Minibinder design against nuclear transport factor 2

An arginine stands out from the sheet of Spirurina nuclear transport factor 2, offering a binder both a positive charge and a long aliphatic stem. The starting design, a 63-residue minibinder, lays a helix across this sheet and runs its N-terminal segment along one of the target's strands. All structures and binding outcomes here come from computational prediction, and none has been measured.

Target sequence: MSKLAVEDETACTAAKKFTDLFYDAVDRKRNKMNFLYTDGAMLVWNGNALRGVEIIAKFYDSLPNSTHTLESLDCQYIDSSDQARPLVVLAVGKVVLGQMTHAFTQTLVLTLEDEKYKILSDRFRFVD

Starting binder: EIKRLRFRLYIYENEDGNTYTFVLTYRDKDGEERTITWESSDADRDLIITVALELYVLIRLRR

Predicted starting complex, target first:
């Protein structure tokens, strides 16, 4: 098994675990969203830029009820001069938001903080 | 069942210290390896990564 194949398997396991946690939180445990972001994280939601974990958490509190269904997931570690390599996640799926259904794409840059992944950068958009 | 989008993203800091070169590789529907290369002058690497991957998804969703 090549070194790249081992790294891809490790990345996929981490990304799947994080996205399971993330979508469960946004759909059913909105008071937990702040724990998933770094303090200075950036969220761009359908073109709306939200800086900082407190503003992001308030945004999620105001968002209609949602149900996300993931259809595609891909991920990769990015080489970095830091000891902790960022994990990049690309998710594509469908969301029922209030009474409307949308196709979506979501890209995440994750960093490892105290042995837990947290979001540094998050970009979400409807693609239908 | 979750389908995977297969890509590899390489990021290089250019010698000017102000720009990055991105190289995205993937296989198209016919199995051909494709490469997209671009540069960005923005210092916020993490934001640029998310923009690049969003654009990649939009390209892959087109026929």
């Amino acid at each position: 098994m090549s070194k790249l194949a081992v790294e891809d398997e490790t990345a996929c396991t981490a990304a799947k675990k994080f996205t399971d946690l993330f979508y469960d939180a946004v759909d059913r445990k909105r008071n937990k969203m702040n724990f998933l972001y770094t303090d200075g994280a950036m969220l761009v939601w359908n073109g709306n830029a939200l800086r900082g974990v407190e503003i992001i958490a308030k945004f999620y509190d105001s968002l209609p009820n949602s149900t996300h269904t993931l259809e595609s997931l891909d991920c990769q570690y990015i080489d970095s001069s830091d000891q902790a390599r960022p994990l990049v996640v690309l998710a594509v799926g469908k969301v029922v938001l209030g009474q409307m259904t949308h196709a979506f794409t979501q890209t995440l840059v994750l960093t490892l903080e105290d042995e837990k992944y947290k979001i540094l950068s998050d970009r979400f958009r409807f693609v239908d | 069942e979750i389908k995977r989008l297969r890509f590899r993203l390489y990021i290089y800091e250019n010698e000017d210290g102000n720009t990055y070169t991105f190289v995205l590789t993937y296989r198209d529907k016919d199995g051909e390896e494709r490469t997209i290369t671009w540069e960005s002058s923005d210092a916020d690497r993490d934001l640029i990564i998310t923009v690049a991957l969003e654009l990649y998804v939009l390209i892959r969703l087109r026929r």

Mutations are always in the binder. Each candidate is made from the baseline, the best design so far, and its mutations are carried forward only if it improves on that baseline.

The first candidate combines Arg4Val, Arg8Met and Glu54Trp. The original residues all form salt bridges: Arg4 with target Asp74, Arg8 with target Asp8, and Glu54 with target Arg123 and Arg125. When these mutations go into the binder, predicted affinity falls sharply. No reliable pose emerges. Losing so much charge pairing is a plausible cause, but no single mutation can be blamed.

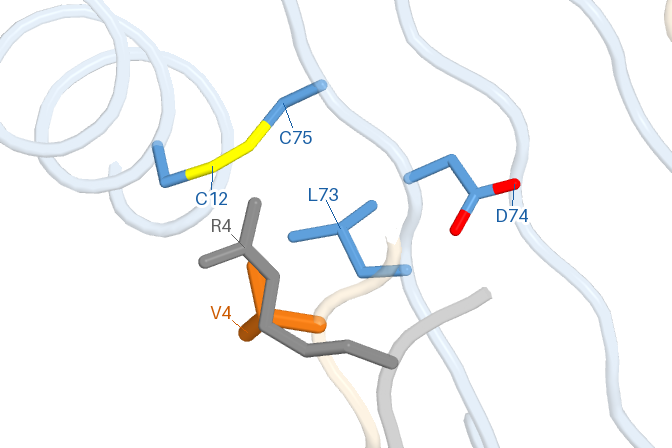
Arg4Val beside target Cys12, Leu73, Asp74 and Cys75, with the old side chain gray, the new one orange and the target's residues blue. The close-ups each come from a single predicted structure, whose polar contacts are dashed; the description keeps to bonds found in a majority of the models.

Ser41Asp, Leu47Glu and Glu54Gln come together. Ser41 has no lasting contact, Leu47 grazes target Val44, Ser121 and Arg123, and Glu54 pairs with the target arginines. The modelled interaction is essentially unaffected. Gln54 still rests against both arginines without the salt bridges, while Glu47 meets target Met42, hydrogen-bonds to target Ser121 and pairs with target Arg123. Gains and losses may cancel.

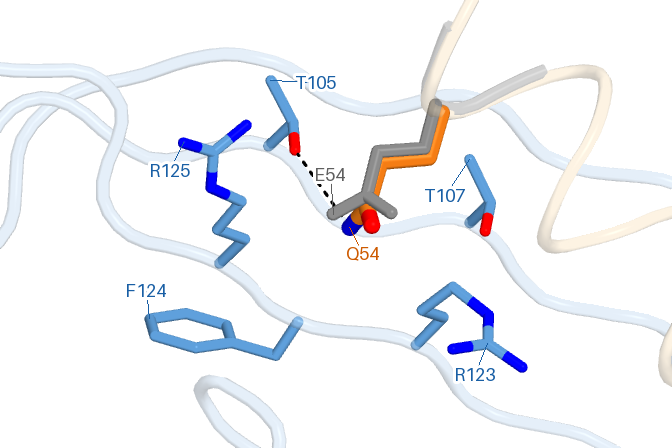
Glu54Gln with target Thr105, Thr107, Arg123 and Arg125.

Thr50Val alters a helix residue that lies against target Thr107, Ser121 and Arg123, with a backbone hydrogen bond to the threonine. It is predicted to be affinity-reducing. Valine touches target Val109, Ser121 and Arg123 but loses that bond, suggesting that the helix seats less well in this background.

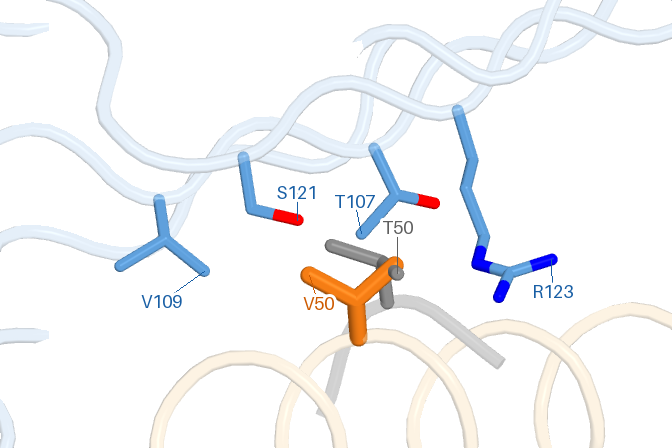
Thr50Val among target Thr107, Val109, Ser121 and Arg123.

Leu47Glu, now alone, replaces the helix leucine that skims target Val44, Ser121 and Arg123. With it, the binder is predicted to bind about as tightly. Glu47 contacts target Met42 and pairs with target Arg51, but binder Glu54 loses its bridge to target Arg125, possibly an even trade.

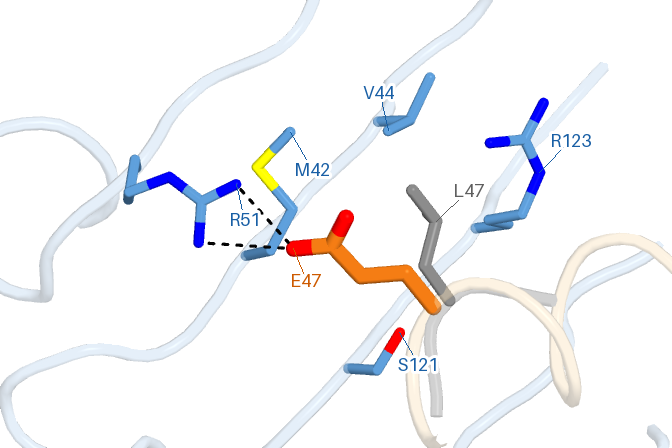
Leu47Glu near target Met42, Arg51 and Arg123.

Ile2Val shortens a loop residue nestled against target Lys16, Leu70, Ser72 and Leu73. According to the model, it likely diminishes binding. Valine keeps only target Ser72 and Leu73, so it seems too short to span this patch.

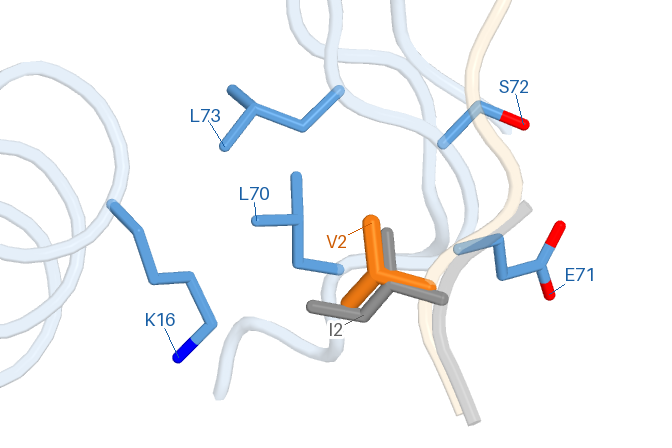
Ile2Val with target Lys16 and Leu70 through Leu73.

Ile2Leu moves the branch of that same isoleucine, between target Lys16 and Leu73, without changing its size. With leucine in place, predicted affinity holds, and the baseline stays. Leucine reaches target Lys16, Leu70, Glu71 and Leu73, apparently covering the patch about as well.

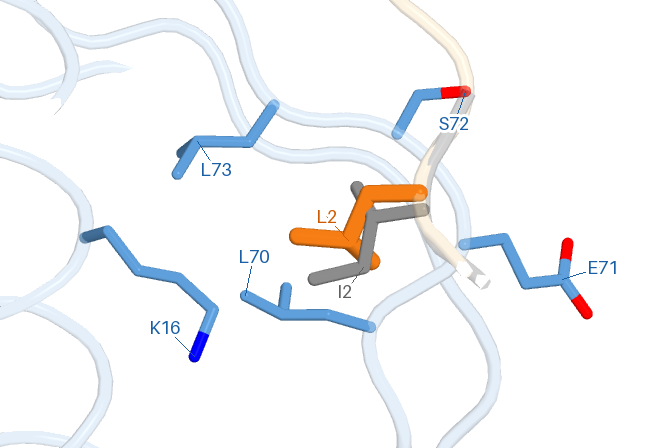
Ile2Leu with target Lys16 and Leu70 through Leu73.

Glu1Leu changes the binder's first residue, which only brushes target Glu71. The computed interaction suffers. Leucine makes the same glancing contact, while binder Leu5 parts from target Leu90 and binder Arg8 from target Leu4. The local contacts do not explain the result.

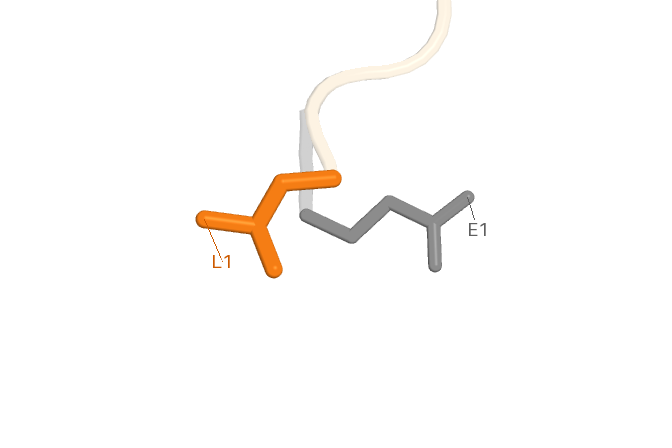
Glu1Leu, with no target residue close enough to draw.

Thr50Ala trims the threonine that sits on target Thr107, Ser121 and Arg123. The prediction classes it as affinity-reducing. The binder cannot be placed with confidence, so new contacts are unknown, though alanine may be too small to fill this spot on the sheet.

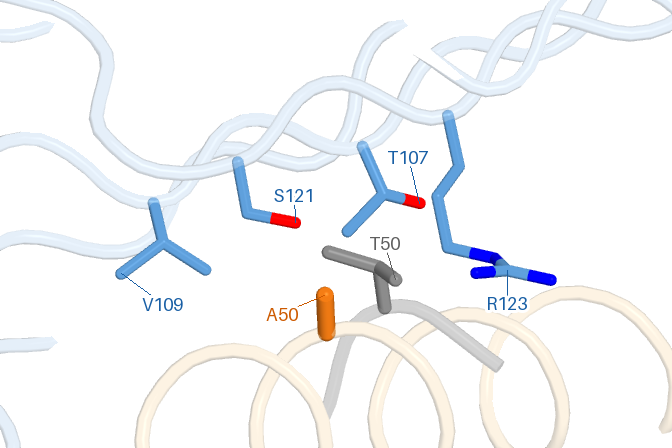
Thr50Ala with target Thr107, Val109, Ser121 and Arg123.

Arg6Leu replaces a loop residue that has a backbone hydrogen bond to target Asp74. With it, the binder is expected to bind less tightly. Leucine finds no stable contact, binder Lys3 loses its backbone bond to target Glu71, and binder Arg4 loses its bridge to target Asp74. The loop probably loosens along this acidic strand.

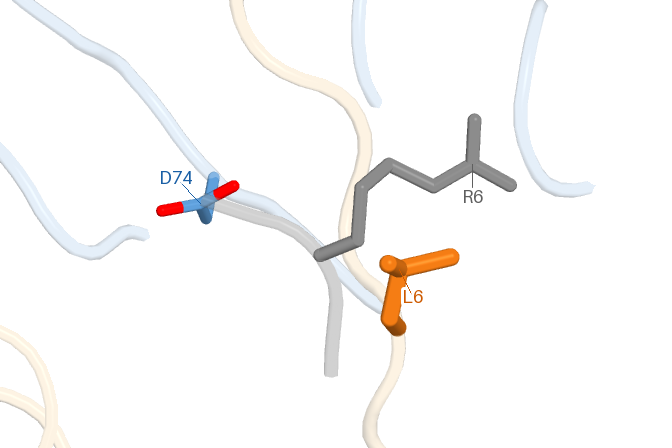
Arg6Leu beside target Asp74.

Val57Ala shrinks a helix residue resting on target Leu90, Val92 and Thr105. The model indicates that it likely enhances binding, and it joins the baseline. Alanine still touches target Leu90 and Thr105, although binder Glu54 loses its bridge to target Arg125. A smaller side chain may let the helix settle more comfortably.

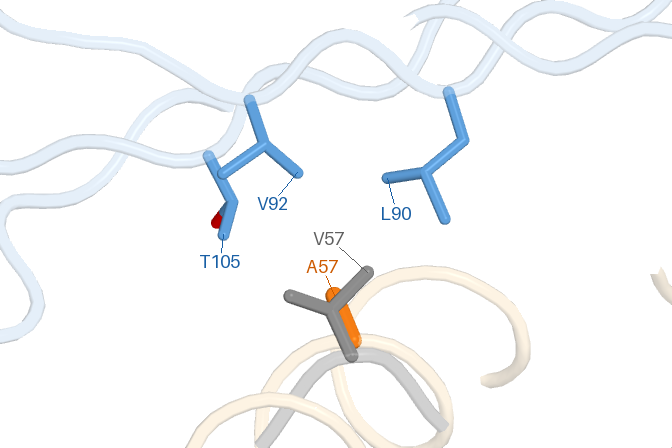
Val57Ala against target Leu90, Val92 and Thr105.

The next candidate carries Ile2Phe, Leu5Ile and Leu58Ser. Ile2 occupies the patch by target Lys16, Leu5 touches target Ser72 and Leu90, and Leu58 touches target Val127. When all three are introduced, predicted affinity falls. Phe2 loses target Leu73, Ile5 shifts to target Asp8, Cys12 and Cys75, and Ser58 has no steady partner. Binder Lys3 loses its backbone bonds to the target, suggesting a displaced loop, though the individual effects cannot be separated.

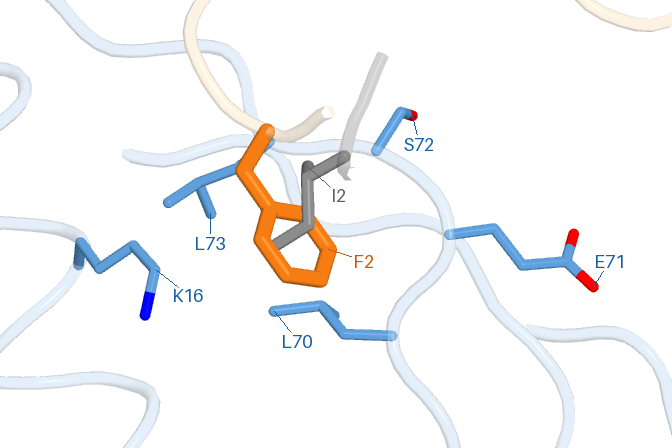
Ile2Phe with target Lys16 and Leu70 through Leu73.

Ile2Leu returns on the baseline containing Ala57, where isoleucine still contacts target Lys16, Leu70, Ser72 and Leu73. The modelled interaction benefits, and the mutation is kept. Leucine retains those partners and adds target Glu71, while a backbone bond to target Asp74 passes from binder Phe7 to binder Leu5. Since the same mutation was neutral earlier, its value seems to depend on how the rest of the binder sits.

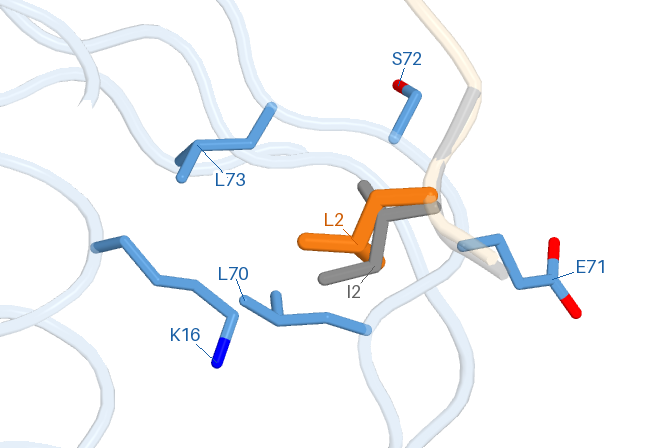
Ile2Leu with target Lys16 and Leu70 through Leu73.

Ile48Ala cuts back a helix residue with no persistent target contact. It is predicted to be affinity-enhancing and enters the baseline. Alanine has no steady contact either, so the interface offers no explanation.

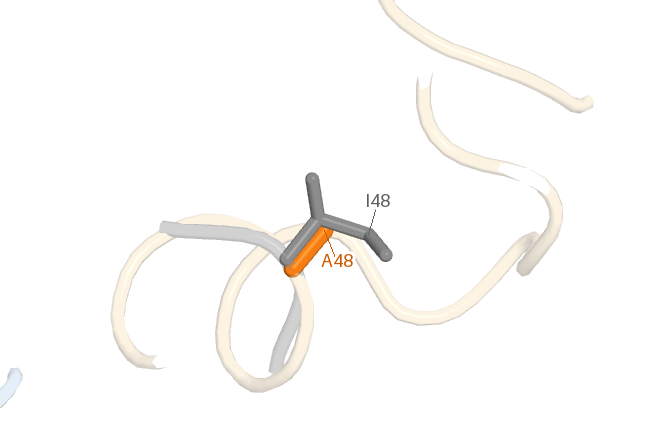
Ile48Ala, with no target residue close enough to draw.

Leu53Phe enlarges a helix residue seated on target Val88 and Thr107. With it, the binder is predicted to bind far less tightly. The ring adds target Gln76 and Leu90, but binder Thr50 loses its backbone bond to target Thr107 and binder Val51 leaves target Arg123. The extra bulk probably props the helix away from the sheet.

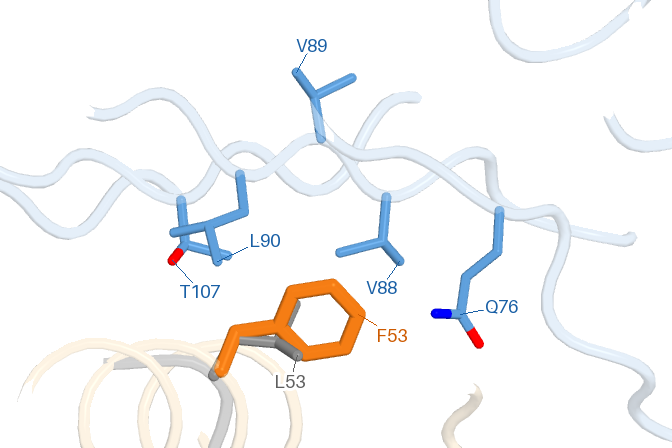
Leu53Phe among target Gln76, Val88, Leu90 and Thr107.

Glu54Gly removes a side chain that lies along target Arg123 and Arg125. By the model's account, it likely weakens binding greatly. Glycine only grazes target Thr107, and binder Thr50 and Val51 suffer the same losses as with Leu53Phe. Both lost packing and glycine's tendency to destabilize helices may contribute, which fits the earlier tolerance of glutamine.

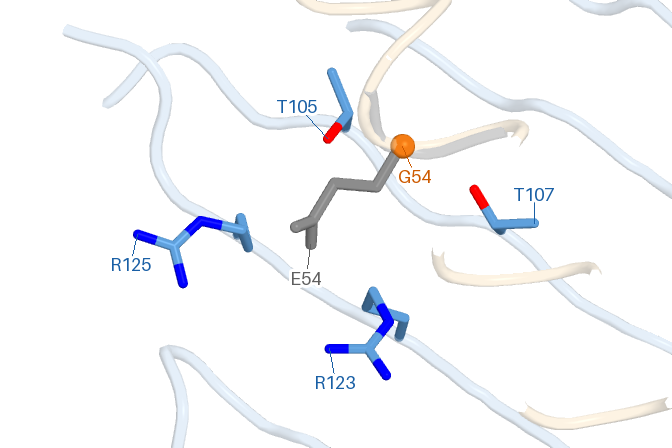
Glu54Gly with target Thr105, Thr107, Arg123 and Arg125.

Leu47Trp puts a large ring where leucine lightly touches target Met42, Val44, Ser121 and Arg123. Once it is introduced, computed affinity drops. Tryptophan does press against target Met42, Val44 and Arg123, so the contacts give no clear reason; it may be too bulky for this partly polar spot.

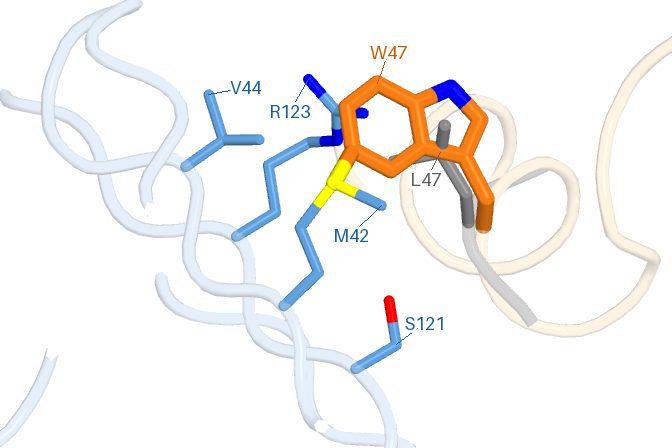
Leu47Trp near target Met42, Val44, Ser121 and Arg123.

Val51Ala shortens a helix residue leaning on target Arg123. The predicted interaction improves, making this the baseline. Alanine keeps that contact, binder Asp46 gains a backbone bond to target Ser121, and binder Leu47 settles onto target Met42. Alanine's small size and preference for helices may both help.

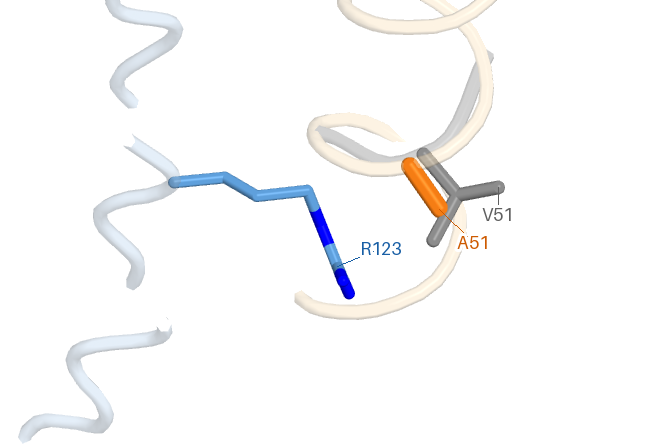
Val51Ala beside target Arg123.

Another candidate joins Tyr20Lys, Leu47Glu and Thr50Val. Tyr20, in a binder strand, has no stable target contact. Leu47 touches target Met42 and has a backbone bond to target Arg123, while Thr50 contacts target Leu108 and hydrogen-bonds to target Thr107 and Ser121. The set is predicted to be affinity-enhancing, and all three are kept. Lys20 has no steady partner, and Glu47 keeps target Met42 while pairing with target Arg51. Val50 lies on target Thr107, Leu108, Ser121 and Arg123, this time retaining the backbone bond. The altered helix may accommodate valine better, but no one mutation can take the credit.

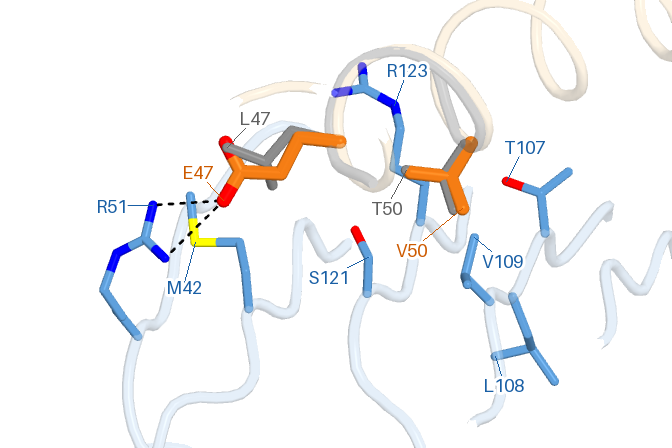
Thr50Val and Leu47Glu with target Met42, Arg51, Thr107, Ser121 and Arg123.

This candidate is the best overall, with a confidently modelled interface and far better predicted binding than the start. It carries Ile2Leu, Tyr20Lys, Leu47Glu, Ile48Ala, Thr50Val, Val51Ala and Val57Ala.

Final binder: ELKRLRFRLYIYENEDGNTKTFVLTYRDKDGEERTITWESSDADRDEAIVAALELYALIRLRR

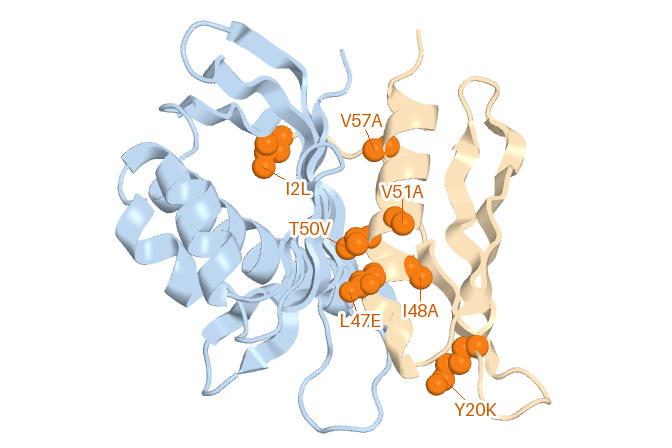
The final complex, with the target pale blue, the binder pale orange and side chains that differ from the start as orange spheres.

The predictions favor a binder whose N-terminal segment keeps its backbone hydrogen bonds along target Glu71 to Gln76. Leucine suits binder position 2, where valine seems too short. Binder Glu1 and Arg6 both fare better than leucine replacements, and binder Arg8 supplies a charge partner for target Asp8.

On the binder helix, the predictions favor moderate side chains against the sheet: leucine at 53, threonine at 50 (or valine in the final combination), and a long polar residue such as glutamate at 54 to lie along target Arg123 and Arg125. Alanine is preferred at 48, 51 and 57, and glutamate at 47 can pair with target Arg51, though it brings no gain alone. They disfavor large aromatic rings at 47 and 53, alanine at 50, glycine at 54, and replacing several salt-bridging residues with hydrophobic ones at once.